User: The target is the addiction module toxin RelE from Collinsella sp. AM13-34: MSVARFKVEFYDKTAEKEYLSLDGSVRAMVDKGIARLALRADEIGKPLSGLLAGCRELKFRTDGIRVIYRIRDGYFTCWFVG

The starting design is an antibody Fv: VH: EVQLVESGGGLVQPGGSLRLSCAASGFTISDYRIHWVRQAPGKGLEWVGWILQYDGETDYADSVKGRFTISADTSKNTAYLQMNSLRAEDTAVYYCARLPSDDTYWGQGTLVTVSS VL: DIQMTQSPSSLSASVGDRVTITCRASQDILDALAWYQQKPGKAPKLLIYSDDDLQSGVPSRFSGSGSGTDFTLTISSLQPEDFATYYCQQYFDLPFTFGQGTKVEIK

Here is the predicted structure of the unmutated complex.
């Protein structure tokens, strides 16, 4: 039985508004991705470099969305790039 | 510089036990999930389980749950796979690995043969 | 469990050929897919992660594409060192699961 290792928070109110504006099918896919990050944020996402060093991303290619996040003290902070 | 080296494979009878070791160098083993993956002769790859020693988490494939136990000894920088109640279908090369993505490293594998 | 189905199981090709191997997941795995090369007696070697990201030190003739459930590994011009078995692997969910492999042989 796996226990959630990470808790999610939005980077800012803009990220939260972008999330809430997703249509239902897109949001459902994003929710599945976020649920997996709660278990294995340190494994699933692709590490980023350059200006985003220390961040990771999860790509939703069919929907044209990327969730960028970073891990800090048992949390991950996410924002969206569409 | 990151290396994983498996050892402890050999011939064992069905119902027997065997312990494999995965010695790590170039990193602190307790900081990373260490996975075990096996490959039966002439067959594909099968995930066996993992350990993250830092927070004590383990998980196992259904095929080995209750028979195999993964542990680690941070003072020796080594992970272990304890295999009990071995069956013929457990015959495989066993790899330890850091997975997945660009942070992937595999050991060279150790052969376990379960035969009468 | 997420099943990974690779096609073909084997193929014969000549040096210089374009080779395409496909992998289908039984459910959407986003881009959490890796491709490995394995030669006899050796551990798997990572080629591609995150569907289409080339691992450091891997030649650019290797490329990945696809999304969701359908993924493709392409070798644009096959070289003698590319004769090996190739595996896809999903890491979206546990247990990690692998395709059954594709053996690429010299014609």
């Amino acid at each position: 039985m796996s226990v959630a290792r990470f808790k999610v928070e939005f980077y800012d109110k803009t990220a939260e508004k972008e999330y809430l504006s997703l249509d239902g099918s897109v949001r459902a896919m994003v929710d599945k991705g976020i649920a997996r990050l709660a278990l294995r944020a340190d494994e699933i996402g692709k590490p980023l470099s350059g200006l985003l060093a220390g961040c990771r991303e999860l790509k939703f290619r069919t929907d044209g969305i990327r969730v960028i996040y970073r891990i800090r003290d048992g949390y991950f902070t996410c924002w969206f790039v569409g | 510089e990151v290396q994983l080296v498996e050892s402890g494979g050999g011939l064992v009878q069905p119902g027997g036990s065997l312990r494999l070791s995965c010695a790590a160098s170039g990193f602190t083993i307790s900081d990373y999930r260490i996975h075990w993956v096996r490959q039966a002769p002439g067959k594909g790859l099968e995930w066996v389980g993992w350990i993250l020693q830092y927070d004590g988490e383990t998980d196992y494939a259904d095929s080995v749950k209750g028979r195999f136990t993964i542990s680690a000894d941070t003072s020796k920088n080594t992970a272990y796979l304890q295999m009990n109640s071995l069956r013929a279908e457990d015959t495989a090369v066993y790899y330890c690995a850091r997975l997945p993505s660009d942070d992937t490293y595999w050991g060279q594998g150790t052969l376990v043969t379960v035969s009468s | 469990d997420i099943q990974m189905t690779q096609s073909p199981s084997s193929l014969s090709a000549s040096v210089g050929d374009r080779v395409t191997i496909t992998c289908r997941a039984s459910q959407d795995i986003l881009d959490a897919l890796a491709w490995y090369q394995q030669k006899p007696g050796k551990a798997p070697k990572l080629l591609i992660y995150s569907d289409d990201d080339l691992q450091s030190g891997v030649p650019s003739r290797f490329s990945g594409s696809g999304s969701g459930t359908d993924f493709t590994l392409t070798i644009s011009s096959l070289q003698p060192e590319d004769f090996a078995t190739y595996y896809c692997q999903q890491y979206f969910d546990l247990p990690f699961t692998f395709g059954q492999g594709t053996k690429v042989e010299i014609k």

How does it sit on the target?

Reply: Every structure and every effect on binding described here comes from computation, not experiment. HC and LC mark the antibody's heavy and light chains, and numbering is sequential along each chain.

The Fv covers a largely basic surface. LC Asp31, Asp51, Asp52 and Asp53 form salt bridges among target Lys46, Lys59 and Arg61, while LC Leu30 rests on target Met29, Leu58 and Phe60. LC CDR3 lies along target Arg36, Arg40 and Ile44. HC Arg33 and His35 meet an acidic spot formed by target Asp42 and Glu43, and HC Asp55 pairs with target Arg5.

User: What does HC Arg33Gly do in the first trial?

Reply: It is predicted to diminish binding. The arginine forms salt bridges with target Asp42 and Glu43, though it also sits near the like charge of target Arg5. With glycine, no reliable placement emerges, perhaps because nothing here makes up for those bridges. The starting sequence remains the working design.

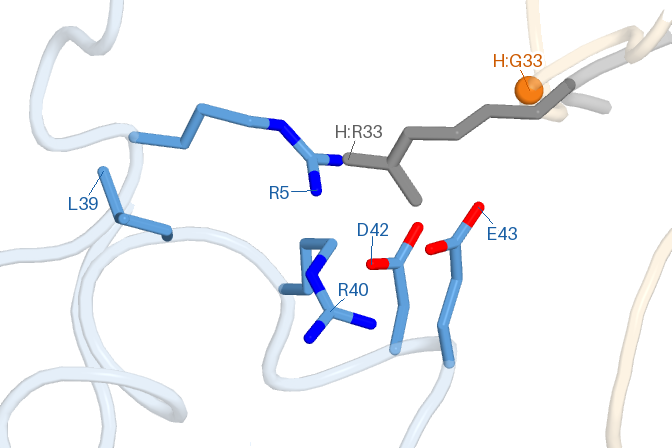
HC Arg33Gly is shown with the old side chain in gray, the new residue in orange and target residues, including Arg5, Asp42 and Glu43, in blue. In every panel, a dashed line is a polar contact in that particular model; the text follows the consensus of the predictions, so the two can differ.

User: What about HC Glu57Gln with LC Asp53Ser?

Reply: The pair outperforms the working design in silico. LC Ser53 hydrogen bonds to target Lys46, replacing salt bridges to target Lys46 and Lys59, and LC Asp31 loses its salt bridge too. HC residue 57 only grazes the target's N-terminus either way, but HC Arg33 gains a hydrogen bond to the backbone of target Leu39. The design may have more acidic groups than it needs, though neither swap can be credited alone. Both carry forward.

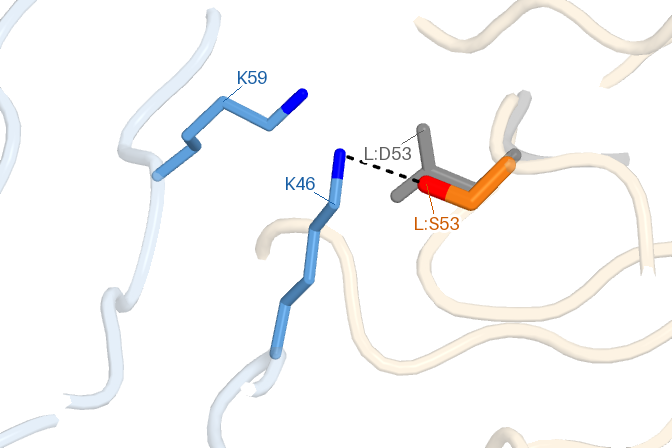
LC Asp53Ser is shown with target Lys46 and Lys59.

User: How do LC Asp28Gly and LC Tyr91Val fare?

Reply: The modelled interaction gets much weaker. LC Asp28 lies against target Met29, while LC Tyr91 touches target Ile44 and makes a backbone hydrogen bond to target Arg40. Smaller residues probably give up packing, but the variant's position is too uncertain to tell. Neither is kept.

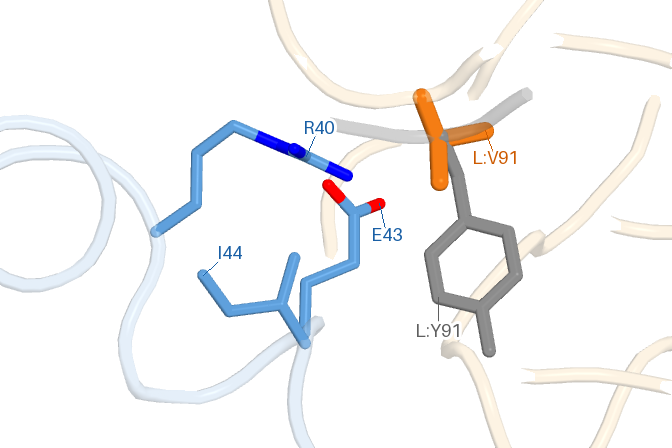
LC Tyr91Val appears beside target Arg40, Glu43 and Ile44.

User: And HC Arg33Lys with LC Asp52Pro?

Reply: This trial underperforms badly in silico and is set aside. Lysine keeps the charge facing target Asp42 and Glu43 but has less reach. Proline removes the acid that pairs with target Lys59 and Arg61 and may distort the loop. With no dependable model of the complex, either could be responsible.

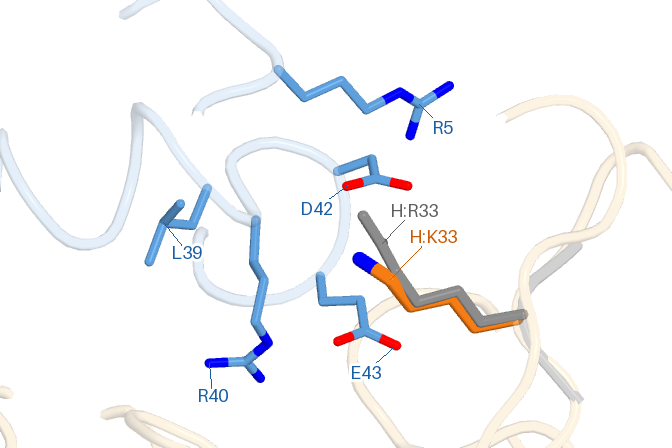
HC Arg33Lys is laid onto the earlier design's pose, near target Arg5, Asp42 and Glu43.

User: What happens with LC Tyr91Phe?

Reply: It is predicted to diminish binding sharply, so tyrosine stays. Phenylalanine could in principle keep both the packing on target Ile44 and the backbone bond to target Arg40, yet the variant finds no convincing position. The hydroxyl appears to matter, for a reason the contacts do not reveal.

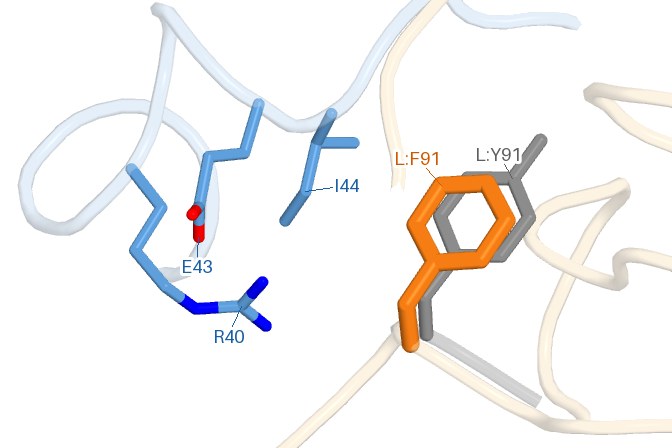
LC Tyr91Phe is shown with target Arg40, Glu43 and Ile44.

User: What does HC Asp55Ser do?

Reply: The modelled interaction gets weaker. Aspartate lies against target Arg5 and forms a salt bridge with it, whereas serine makes no lasting contact. HC Gln57 gains a hydrogen bond to the backbone of target Val3, apparently too little to compensate. The swap is dropped.

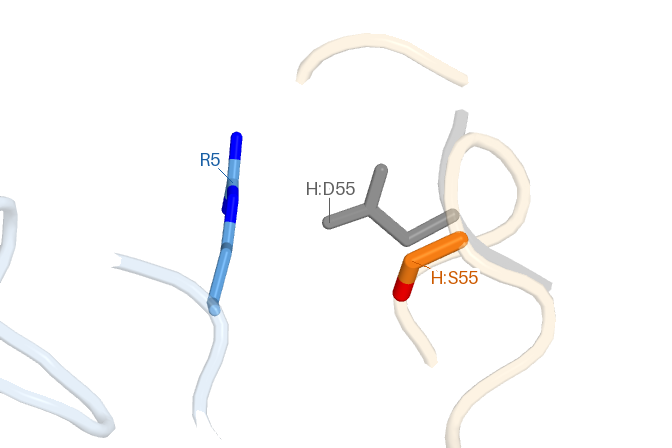
HC Asp55Ser appears next to target Arg5.

User: And LC Asp31Leu?

Reply: It underperforms by a wide margin in silico. Aspartate sits against target Lys59, and the leucine variant cannot be placed with confidence. A nonpolar side chain probably suits this basic patch poorly, and the working design is unchanged.

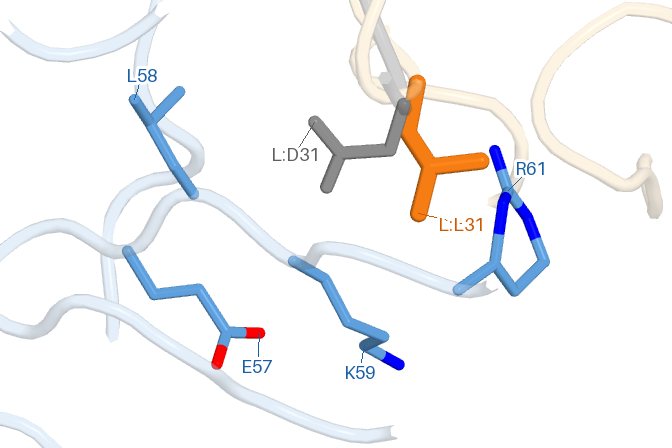
LC Asp31Leu is shown among target Glu57, Leu58, Lys59 and Arg61.

User: How does HC Pro100Gln fare?

Reply: This swap is predicted to boost binding. Proline simply rests against target Glu43. Glutamine keeps that contact and adds a hydrogen bond to target Asp42, while neighbouring HC Ser101 now bonds to the backbone of target Glu43 and Gly45. An amide suits this acidic spot, and removing proline may also let the loop settle closer. It joins the working design.

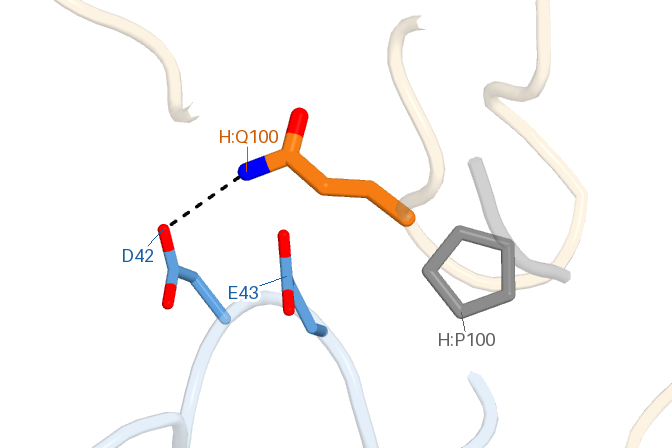
HC Pro100Gln appears with target Asp42 and Glu43.

User: What about HC Arg33Gly, HC Leu52Val and HC Ser101Ala together?

Reply: The modelled interaction gets stronger, and all three carry forward. HC Gly33 gives up the salt bridge to target Asp42 and only brushes target Glu43. HC Val52 touches target Arg5, as leucine does. HC Ala101 replaces serine's hydrogen bonds with a backbone-to-backbone bond to target Glu43. Meanwhile HC Trp50 gains packing against target Leu39 and Arg40.

Removing the arginine may let that tryptophan approach and ease repulsion from target Arg5. Since HC Arg33Gly alone underperforms in the starting design, its effect seems to depend on the residues around it.

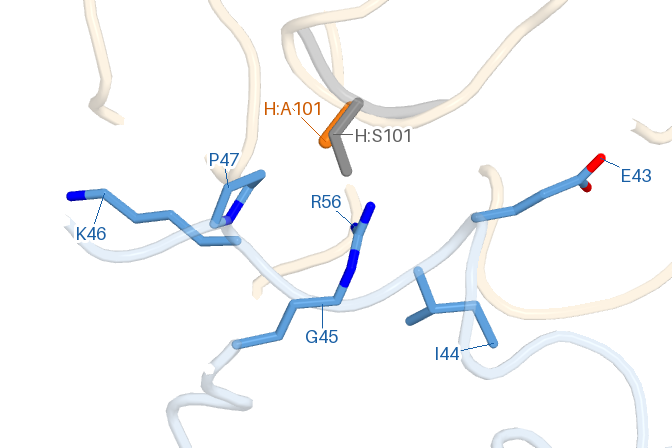
HC Ser101Ala is shown with target Glu43 through Pro47 and Arg56.

User: What comes of LC Asp51Pro with LC Tyr91Asn?

Reply: Together they are predicted to diminish binding greatly. Proline loses the salt bridge to target Arg61. Asparagine retains the backbone bond to target Arg40 but not the ring's contact with target Ile44, and LC CDR1 loses some packing as well. Any of these losses could contribute, and neither swap is kept.

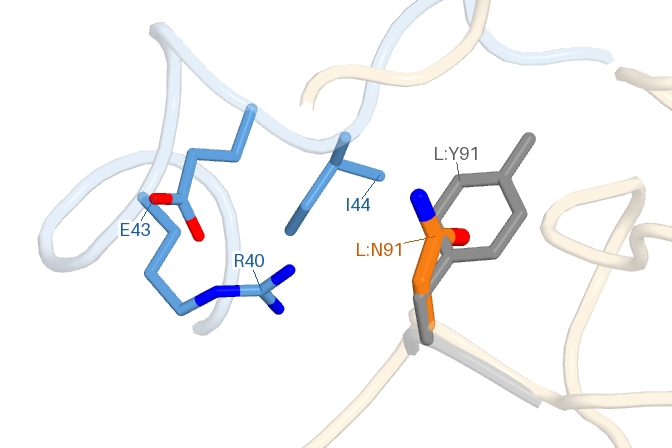
LC Tyr91Asn appears near target Arg40, Glu43 and Ile44.

User: And LC Leu30Met, LC Asp31Glu and LC Tyr91Phe?

Reply: The trio heavily underperforms in silico and is discarded. In the working design, LC Leu30 fits against target Met29, Leu58 and Phe60, and LC Asp31 bonds to the backbone of target Lys59. Longer side chains might disturb that fit, but there is no trustworthy pose to inspect. LC Tyr91Phe is already very costly alone, so this says little about the other two.

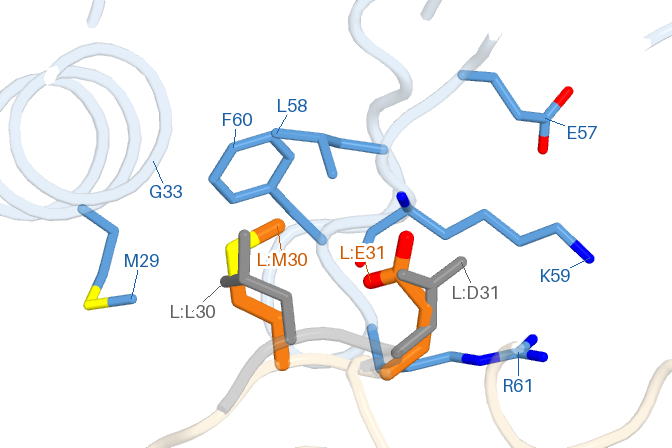
LC Leu30Met and Asp31Glu are laid onto the earlier design's pose, near target Met29, Leu58, Lys59 and Phe60.

User: What do HC His35Val and LC Asp93Tyr do?

Reply: The modelled interaction becomes far weaker. HC His35 hydrogen bonds to target Glu43, and LC Asp93 forms a salt bridge with target Arg36. Valine cannot make the first, nor tyrosine the second, which may be why the variant has no clear placement. Both original residues stay.

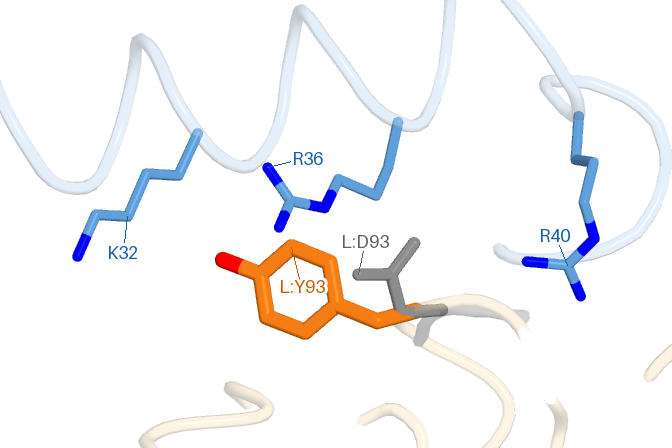
LC Asp93Tyr is overlaid on the earlier design's pose, with target Lys32, Arg36 and Arg40.

User: How about HC Leu99His with LC Phe92Trp?

Reply: This pair underperforms in silico. Tryptophan reaches target Ile44 and Leu58 but gives up phenylalanine's contact with target Lys32. HC residue 99 hardly meets the target in either form, while HC Gln100 trades its contacts with target Glu43 for a bond to the backbone of target Asp42. The swaps may shift the fit more than they add to it, and both are dropped.

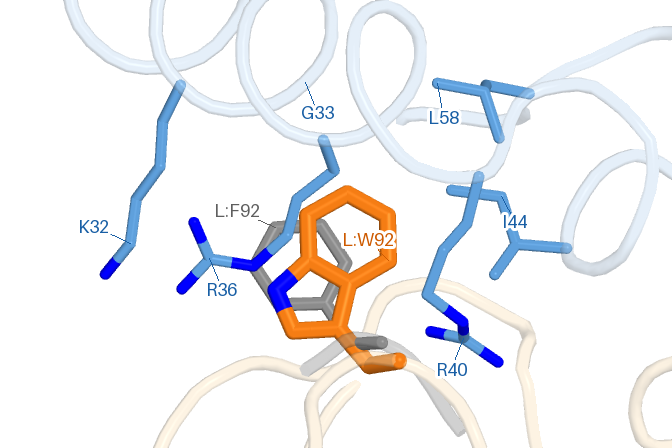
LC Phe92Trp is shown with target Lys32, Arg36, Arg40, Ile44 and Leu58.

User: What does HC Asp31Asn do?

Reply: Predicted binding stays about level. Aspartate only skims target Asp42, and asparagine has no consistent contact, so this charge seems to matter little. The working design keeps aspartate.

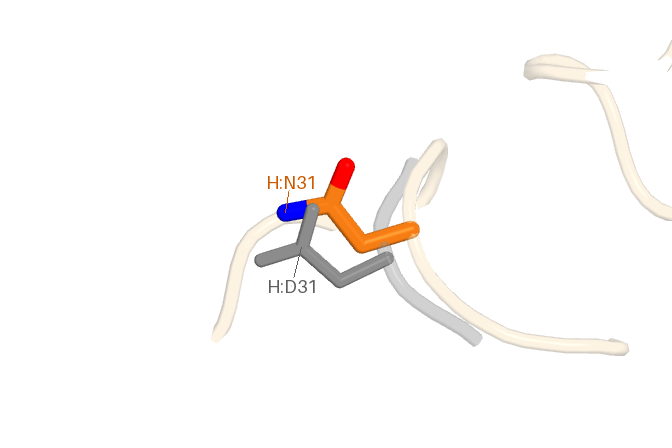
HC Asp31Asn is shown with no target residue close enough to be drawn.

User: And HC His35Arg?

Reply: It is predicted to diminish binding severely. Histidine's hydrogen-bond partner is target Glu43, so a positive charge might seem suitable, but the variant yields no reliable complex. Arginine is probably too long for the space. Histidine stays.

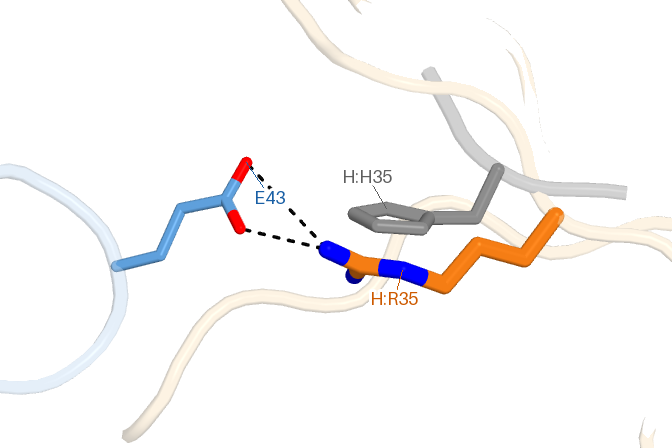
HC His35Arg appears beside target Glu43.

User: What happens with LC Phe92Asp and LC Leu94Phe?

Reply: The modelled interaction gets weaker. LC Asp92 forms salt bridges with target Lys32 and Arg36, replacing some of the ring's packing along that helix. LC Phe94 lies against target Arg40, as leucine does, but HC Trp50 loses its hold on target Leu39 and Arg40. The lost packing may outweigh the new charge pairs, and neither swap carries forward.

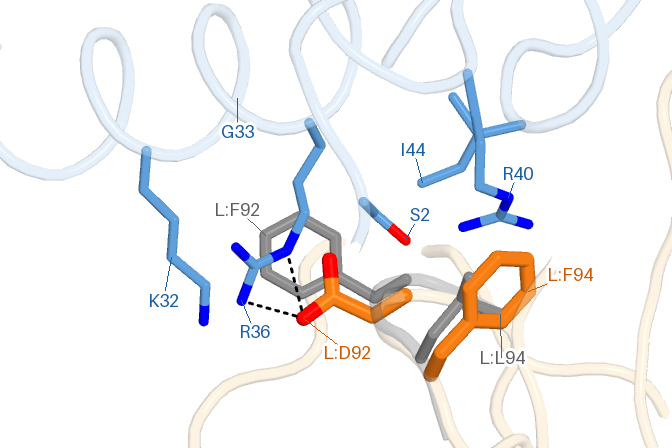
LC Phe92Asp and Leu94Phe are shown with target Lys32, Arg36, Arg40 and Ile44.

User: How do HC Asp55Lys and LC Phe96Leu fare?

Reply: They outperform the working design in silico, and both are kept. By now HC Asp55 only grazes target Arg5, so replacing it probably costs less than in the HC Asp55Ser trial. Lysine lies against target Val3, and HC Tyr54 gains contact with target Arg5. LC Leu96 touches target Arg40 more lightly than phenylalanine does. The new packing may explain the gain, though the two swaps cannot be separated.

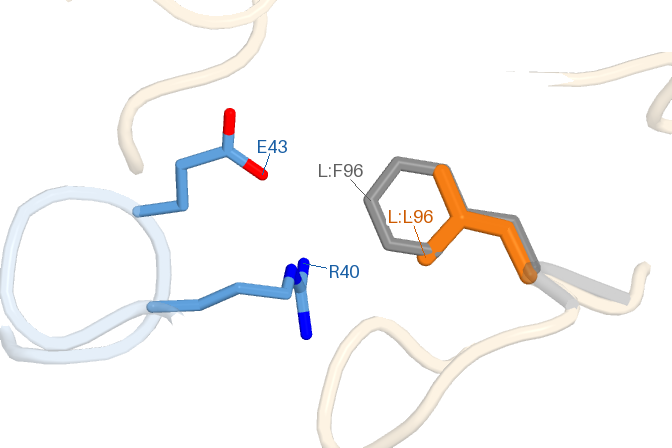
LC Phe96Leu appears with target Arg40 and Glu43.

User: Which design is best overall?

Reply: It carries HC Arg33Gly, Leu52Val, Asp55Lys, Glu57Gln, Pro100Gln and Ser101Ala, with LC Asp53Ser and Phe96Leu. It far outperforms the starting design in silico, and its interface is predicted with confidence.

Its sequence is: VH: EVQLVESGGGLVQPGGSLRLSCAASGFTISDYGIHWVRQAPGKGLEWVGWIVQYKGQTDYADSVKGRFTISADTSKNTAYLQMNSLRAEDTAVYYCARLQADDTYWGQGTLVTVSS VL: DIQMTQSPSSLSASVGDRVTITCRASQDILDALAWYQQKPGKAPKLLIYSDDSLQSGVPSRFSGSGSGTDFTLTISSLQPEDFATYYCQQYFDLPLTFGQGTKVEIK

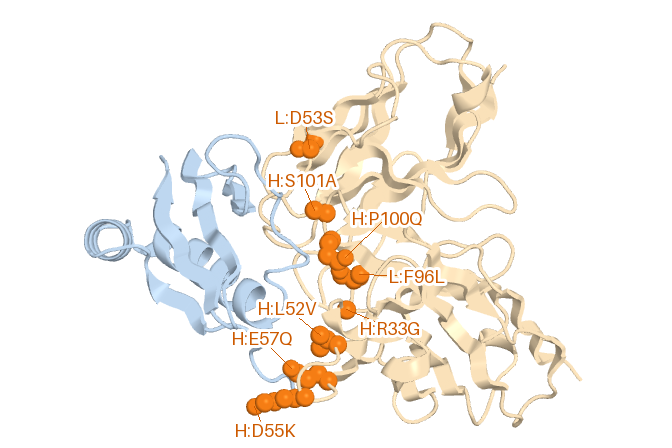
The whole final complex is shown with the target in pale blue, the binder in pale orange and the side chains that differ from the start as orange spheres.

User: What does this target want from a binder?

Reply: The predictions favor acids at selected sites on the basic surface: LC Asp31 at target Lys59, LC Asp51 and Asp52 at target Arg61, and LC Asp93 at target Arg36. Of these, only LC Asp31 is tested alone. They also favor nonpolar packing, with LC Leu30 on target Leu58 and Phe60, LC Phe92 along the helix bearing target Arg36, and especially LC Tyr91 on target Ile44.

Around target Asp42 and Glu43, the best model uses side chains that can both pack and hydrogen bond: HC His35, Trp50 and Gln100. HC Val52, Tyr54, Lys55 and Gln57 cover target Val3 and Arg5.

The predictions argue against replacing LC Tyr91, even with phenylalanine, and against leucine at LC 31 or arginine at HC 35. Prolines at LC 51 and 52 are suspect, though each comes with another swap. More salt bridges do not guarantee stronger predicted binding, and HC Arg33 and Asp55 are successfully replaced only alongside other changes that bring new packing.